Client: A tryptophan on one of the strands stands out at this site on the target, a DUF1833 domain-containing protein. The binder is a 70-residue minibinder with two helices.

Target: MDRAEFWSTKSPLPVFEAVVFEHPAFDQTFYLVANQFEEVVLGGVAHIPTPMTVKPPDQTGDATAKLSIAFPRAVVGREFKRKLGLVRASGSREPIVVRYRVFLGETDAPKVTWNLFAADGQGITFSPDTVQVNATADNPMRRLAGPIYDPALFTGLQLV

Starting binder: HHLERLYRAYLRYQYRYYIEDLKYIMDILRKLLKATGDREQKREIEKYYREAKELYEKYKRELKEEEKNQ

Consultant: All the structures here, and the direction of every binding change, are computed predictions that no measurement confirms. Each mutant is built on and compared with the best design so far, the template.

Client: Does K34R+A35M make this a better or a worse binder?

Consultant: A worse one, by prediction. In binder helix 1, Ala35 rests against target Pro56 and Trp114. Methionine also reaches target Tyr100 and Leu157, but binder Leu32 loses its contact with that tryptophan. Binder position 34 only grazes the target either way. Crowding is plausible, though neither mutation is tested alone.

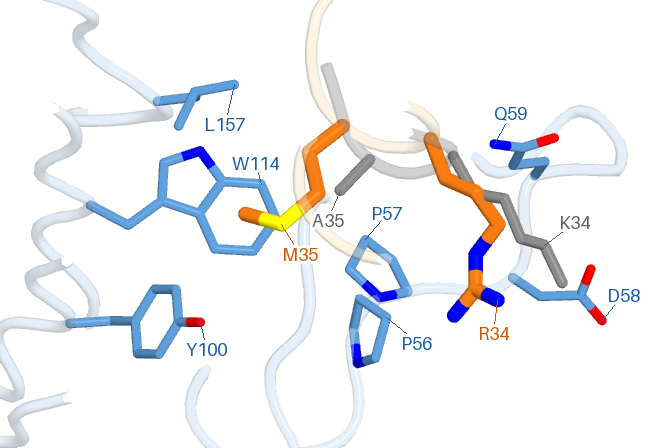
K34R+A35M near target Pro56, Tyr100 and Trp114, with old side chains gray, new ones orange and target residues blue. Here and below, any dashes link polar atoms that lie close in one sampled model; a bond that most other predictions lack is treated as absent in the text.

Client: Should E62K be considered a downgrade from the template?

Consultant: No, the prediction is essentially a lateral move, so the template stays. Glu62, in binder helix 2, hydrogen-bonds to the backbone of target Met1, and lysine gives that up. Binder Tyr15 and Tyr59 also lose hydrogen bonds, while binder Tyr18 gains one to the backbone of target Thr9. The bonds to the target's tip seem dispensable.

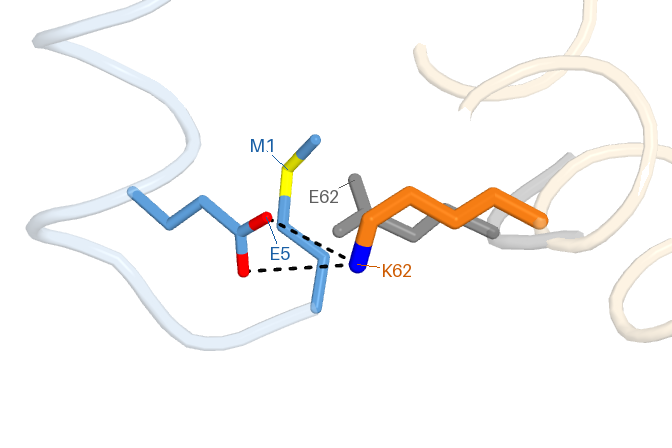
E62K beside target Met1 and Glu5.

Client: What's the effect of L11Y+E62L on binding?

Consultant: Neutral, as modelled, and neither is kept. In binder helix 1, Leu11 touches target Met1 and Phe6; tyrosine keeps the phenylalanine and trades the methionine for target Arg3. Binder Leu62 finds no lasting partner, again suggesting that the glutamate contributes little.

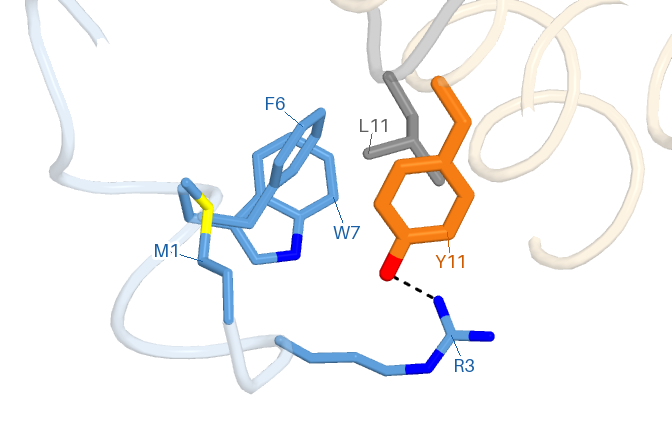
L11Y among target Met1, Arg3, Phe6 and Trp7.

Client: How does I28L+K34M look for binding?

Consultant: Unremarkable, with predicted binding unchanged. Ile28, in binder helix 1, lies against target Val15 and Glu17, whereas leucine keeps only the glutamate. Binder position 34 still just brushes target Asp58. Elsewhere, contacts lost around target Pro56 may be offset by gains at target Leu104 and Val112. The template stands.

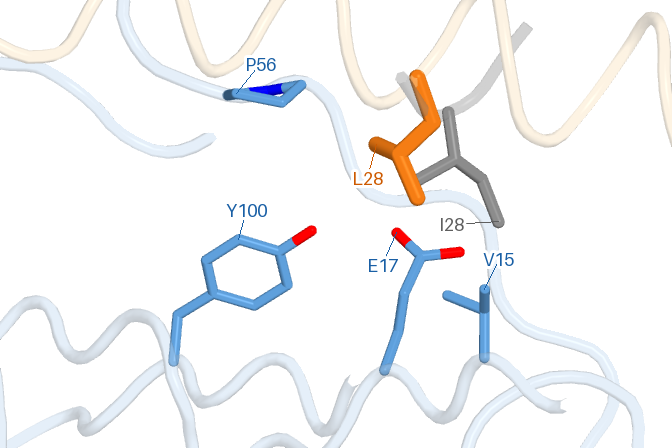
I28L near target Val15 and Glu17.

Client: Does Q41W leave affinity intact?

Consultant: Yes, predicted affinity is intact, and the mutation is not adopted. Gln41, in binder helix 2, hydrogen-bonds to the backbone of target Lys111 and touches target Leu157. Tryptophan leans on target Val112 instead, apparently an even exchange of polar for nonpolar contact.

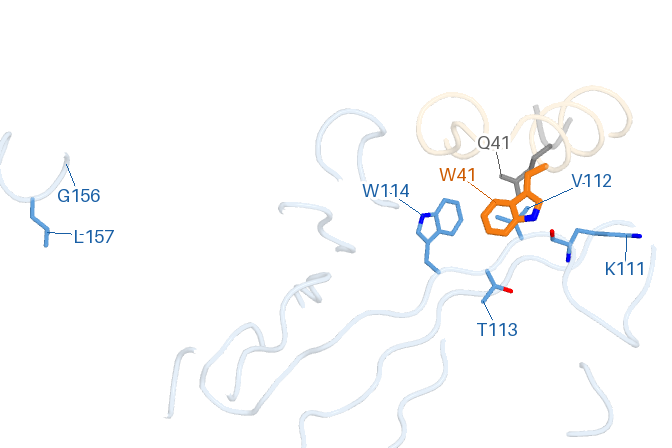
Q41W near target Lys111, Val112 and Leu157.

Client: Would L32M+E62M give a better or a worse binder?

Consultant: A far worse one in the prediction, with no reliable bound arrangement. In the template, Leu32 of helix 1 sits against target Val102 and Trp114. Since binder position 62 tolerates other replacements, suspicion falls on L32M: a longer, flexible chain may fit that hydrophobic patch less well than branched leucine.

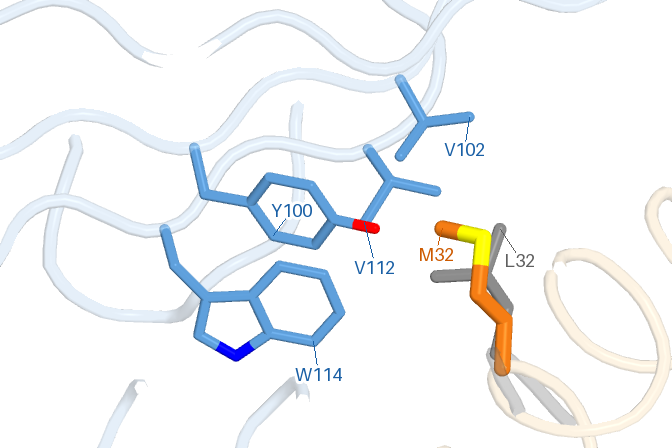
L32M laid onto the template's pose, near target Val102 and Trp114.

Client: Is L11V+L32K a downgrade from the template?

Consultant: Yes, a large predicted downgrade, and the binder cannot be placed with confidence. Lysine at binder position 32 would bring a charge onto the same hydrophobic patch, which is usually costly. Valine at binder position 11 might also reach target Phe6 less well, so the blame cannot be assigned cleanly.

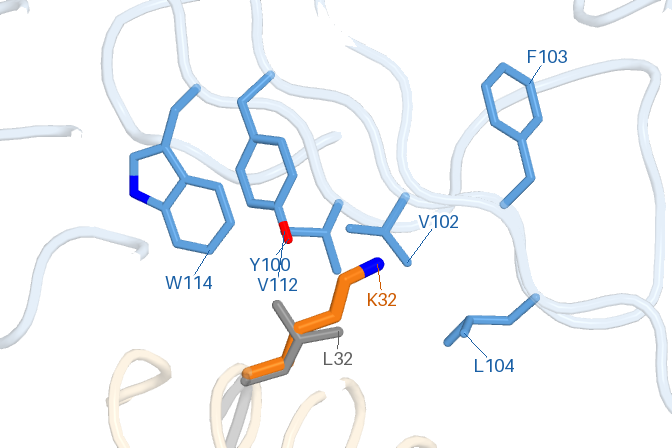
L32K laid onto the template's pose, near target Val102, Val112 and Trp114.

Client: What does A52L do to binding?

Consultant: Negative, and strongly so in the prediction. Ala52, in binder helix 2, only skims target Leu13, and with leucine no trustworthy complex emerges. That faint contact cannot explain the loss by itself. Perhaps there is no room for a larger side chain, either against the target or between the binder's helices.

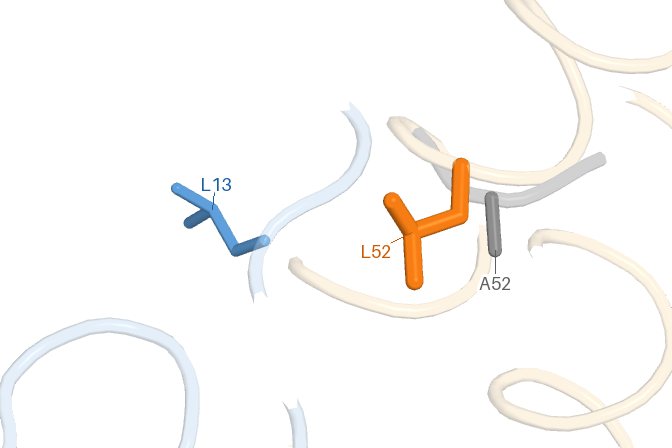
A52L beside target Leu13.

Client: How does Y17D look?

Consultant: Unremarkable, with computed binding about the same. Tyr17, in binder helix 1, lies against target Phe37, while aspartate holds no steady contact. Binder Leu29 picks up target Leu104. The aromatic pairing appears optional, and the starting design remains the template.

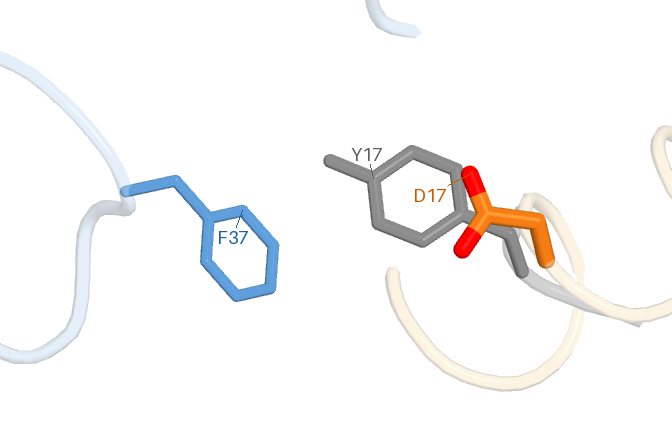
Y17D beside target Phe37.

Client: Is affinity left as it is by Y10L?

Consultant: No, predicted affinity actually increases, and this mutant becomes the template. Position 10, in binder helix 1, meets target Phe6 as either tyrosine or leucine. Farther away, binder Tyr48 gains target Leu13 and binder Leu22 loses target Pro12. A compact, wholly nonpolar side chain may suit the target's ring better, but the contacts don't settle why.

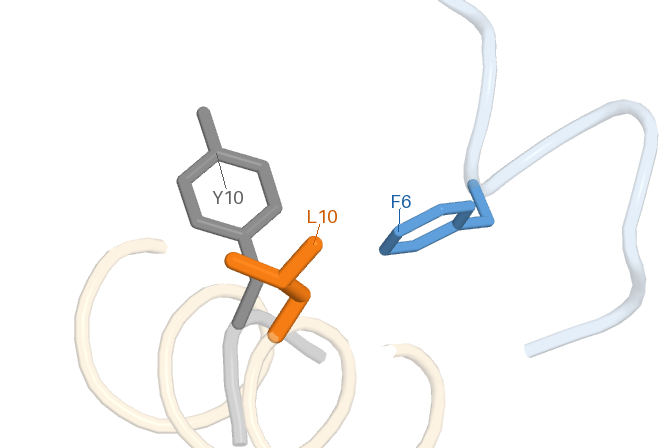
Y10L beside target Phe6.

Client: Does Y7I+L22I turn that template into a better or a worse binder?

Consultant: A worse binder, as computed. Both mutations lie in helix 1. Binder Tyr7 covers target Arg3 and Phe6, whereas isoleucine merely grazes target Trp7. Binder position 22 loses its faint touch on target Leu13. Binder Leu10 and Gln14 each lose an interaction with target Phe6 too, suggesting a looser hold on that helix.

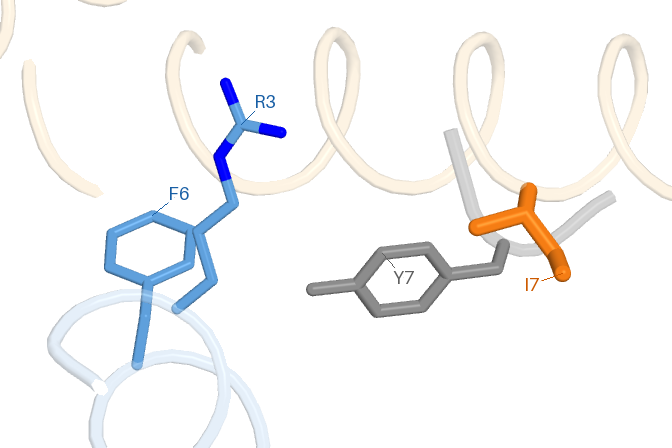
Y7I near target Arg3 and Phe6.

Client: Should we count Y24R+Y48F as a downgrade?

Consultant: Yes, a severe one by prediction, leaving no dependable pose. In the template, Tyr24 of helix 1 hydrogen-bonds to target Glu17 and Asn35. Tyr48 of binder helix 2 rests on target Leu13, Val15 and Leu104 and bonds to the backbone of target Gly105. Phenylalanine lacks the hydroxyl, and arginine replaces a ring with a flexible charged chain. Either could be responsible.

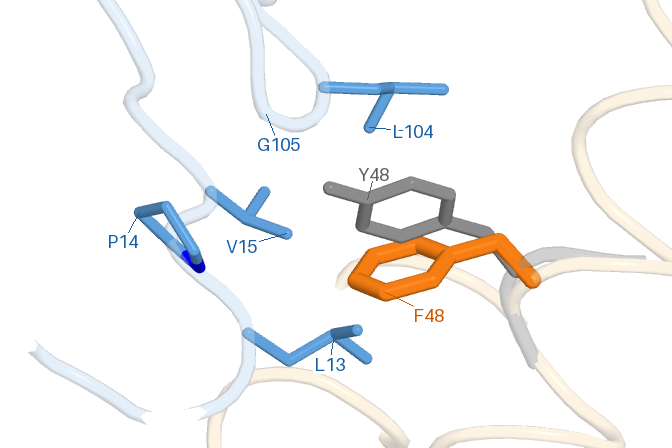
Y48F laid onto the template's pose, near target Leu13, Val15, Leu104 and Gly105.

Client: What's the effect of Y18W+Y48T?

Consultant: Negative, as modelled, and the binder sits differently. Position 18, in binder helix 1, moves from target Met1 and Pro12 to Leu13 and Pro14. Binder Thr48 meets target Lys111 and Val112 in place of the tyrosine's partners. Both mutants lacking Tyr48 suffer, which hints that it helps seat the binder, though neither isolates it.

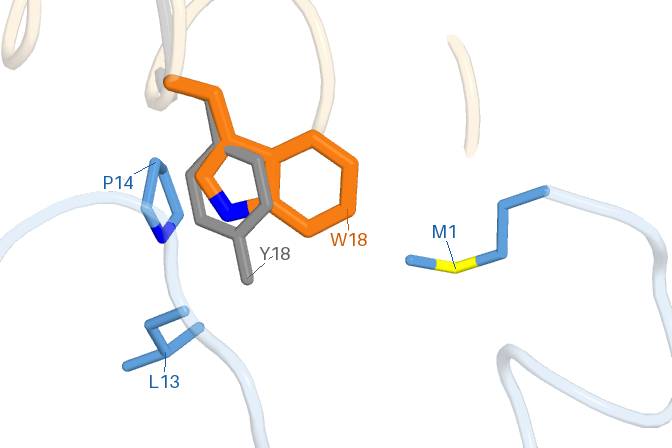
Y18W near target Met1, Leu13 and Pro14, with the old binder laid onto the new pose.

Client: How does I28V+A52G look for binding?

Consultant: Promising: predicted binding improves, and both mutations enter the template. Binder Val28 keeps target Glu17 but lets go of Val15, while binder Gly52 still skims target Leu13. Binder Leu22 regains target Pro12 and the backbone of binder Gly37 bonds to target Gln59, although binder Tyr24 loses its bond to target Asn35. Smaller side chains may let the binder settle closer, consistent with A52L, but the credit belongs to the pair.

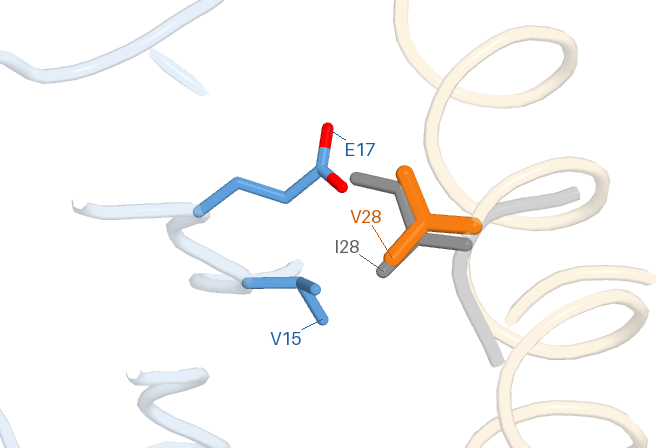
I28V near target Val15 and Glu17.

Client: Does K31I leave affinity intact?

Consultant: No, predicted affinity drops sharply, and no convincing complex remains. Lys31, in binder helix 1, forms a salt bridge with target Glu17, hydrogen-bonds to the backbone of target Val54 and lies along target Pro56. Isoleucine can make neither polar interaction, so the lysine's reach and charged tip probably matter.

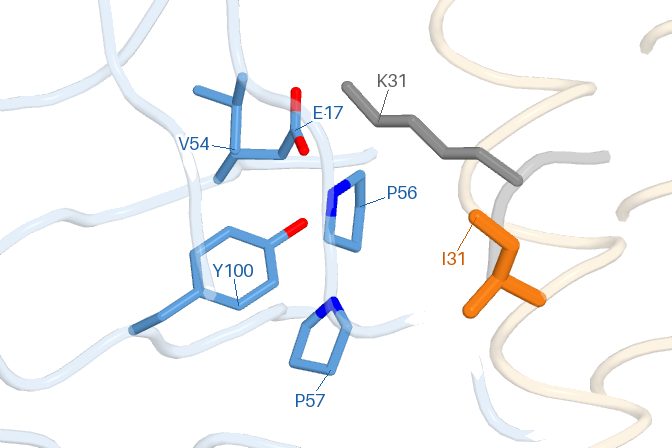
K31I among target Glu17, Val54 and Pro56.

Client: Is the binder better or worse with L11F?

Consultant: Neither; it is expected to stay comparable, so the template keeps leucine. Both side chains touch target Phe6. New hydrogen bonds from binder Gln14 and Tyr17 to the target's backbone bring no evident benefit. As with L11Y, a ring seems merely tolerated here.

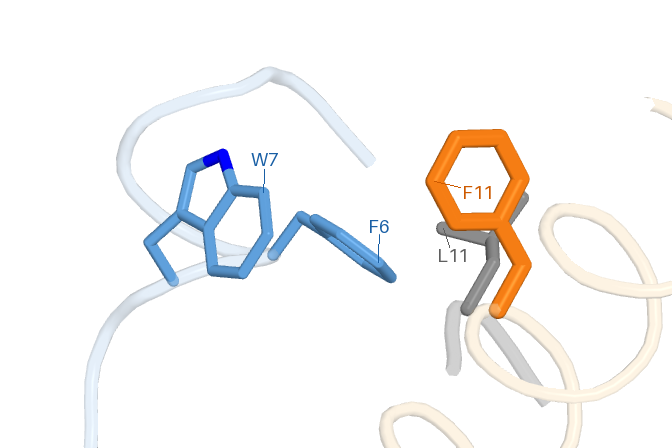
L11F beside target Phe6 and Trp7.

Client: Would Q14K+T36V be a downgrade from the template?

Consultant: No, a predicted upgrade, and both are kept. In binder helix 1, Gln14 touches target Phe6 and bonds to its backbone. Lysine does the same, and adds contact with target Trp7 and a bond to the backbone of target Thr9. In the binder's loop, Thr36 hardly reaches target Gln59, whereas valine nestles against target Val112 and Trp114, though binder Gly37 loses its hydrogen bond. Lysine's length and valine's nonpolar surface could each contribute.

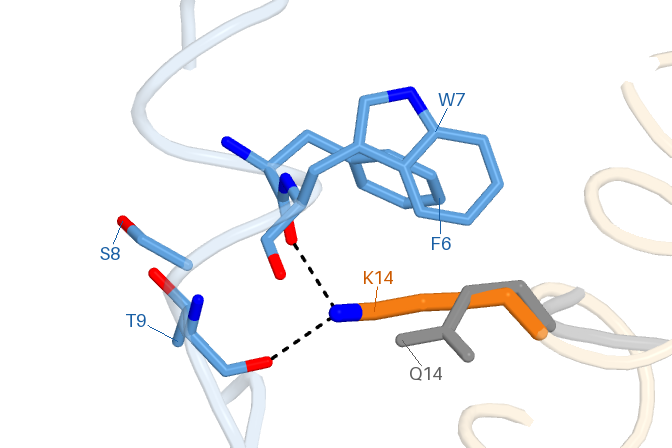
Q14K near target Phe6, Trp7 and Thr9.

Client: Which design comes out best overall?

Consultant: This template, carrying Y10L+Q14K+I28V+T36V+A52G. It is predicted to bind far better than the start, with a confidently modelled interface.

Final binder: HHLERLYRALLRYKYRYYIEDLKYIMDVLRKLLKAVGDREQKREIEKYYREGKELYEKYKRELKEEEKNQ

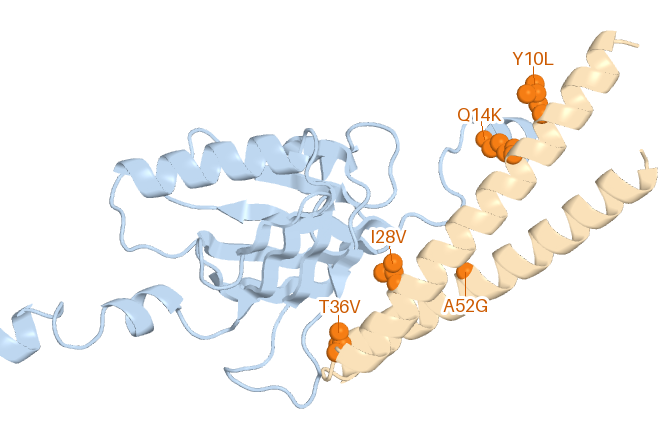
The whole final complex, with the target pale blue, the binder pale orange and side chains that differ from the start as orange spheres.

Client: So what does this target want from a binder?

Consultant: The predictions favor lysine at binder position 31, linking target Glu17 to the backbone of Val54. They favor branched nonpolar side chains, binder Leu32 and Val36, on the patch around target Trp114. Against target Phe6 and Trp7, they favor binder Tyr7, Leu10 and Lys14. Binder Tyr18, Tyr24 and Tyr48, which combine ring packing with hydrogen bonds, look worth keeping, as do small residues at binder positions 28 and 52. Of these, only positions 10, 31 and 52 are probed by single mutations.

The predictions argue against bulk at binder position 52 and a nonpolar replacement at 31, and less certainly against methionine or a charge at 32 and a large residue at 35. Binder positions 11, 17, 41 and 62 accept some substitutions without gain, and added contacts alone do not guarantee better predicted binding.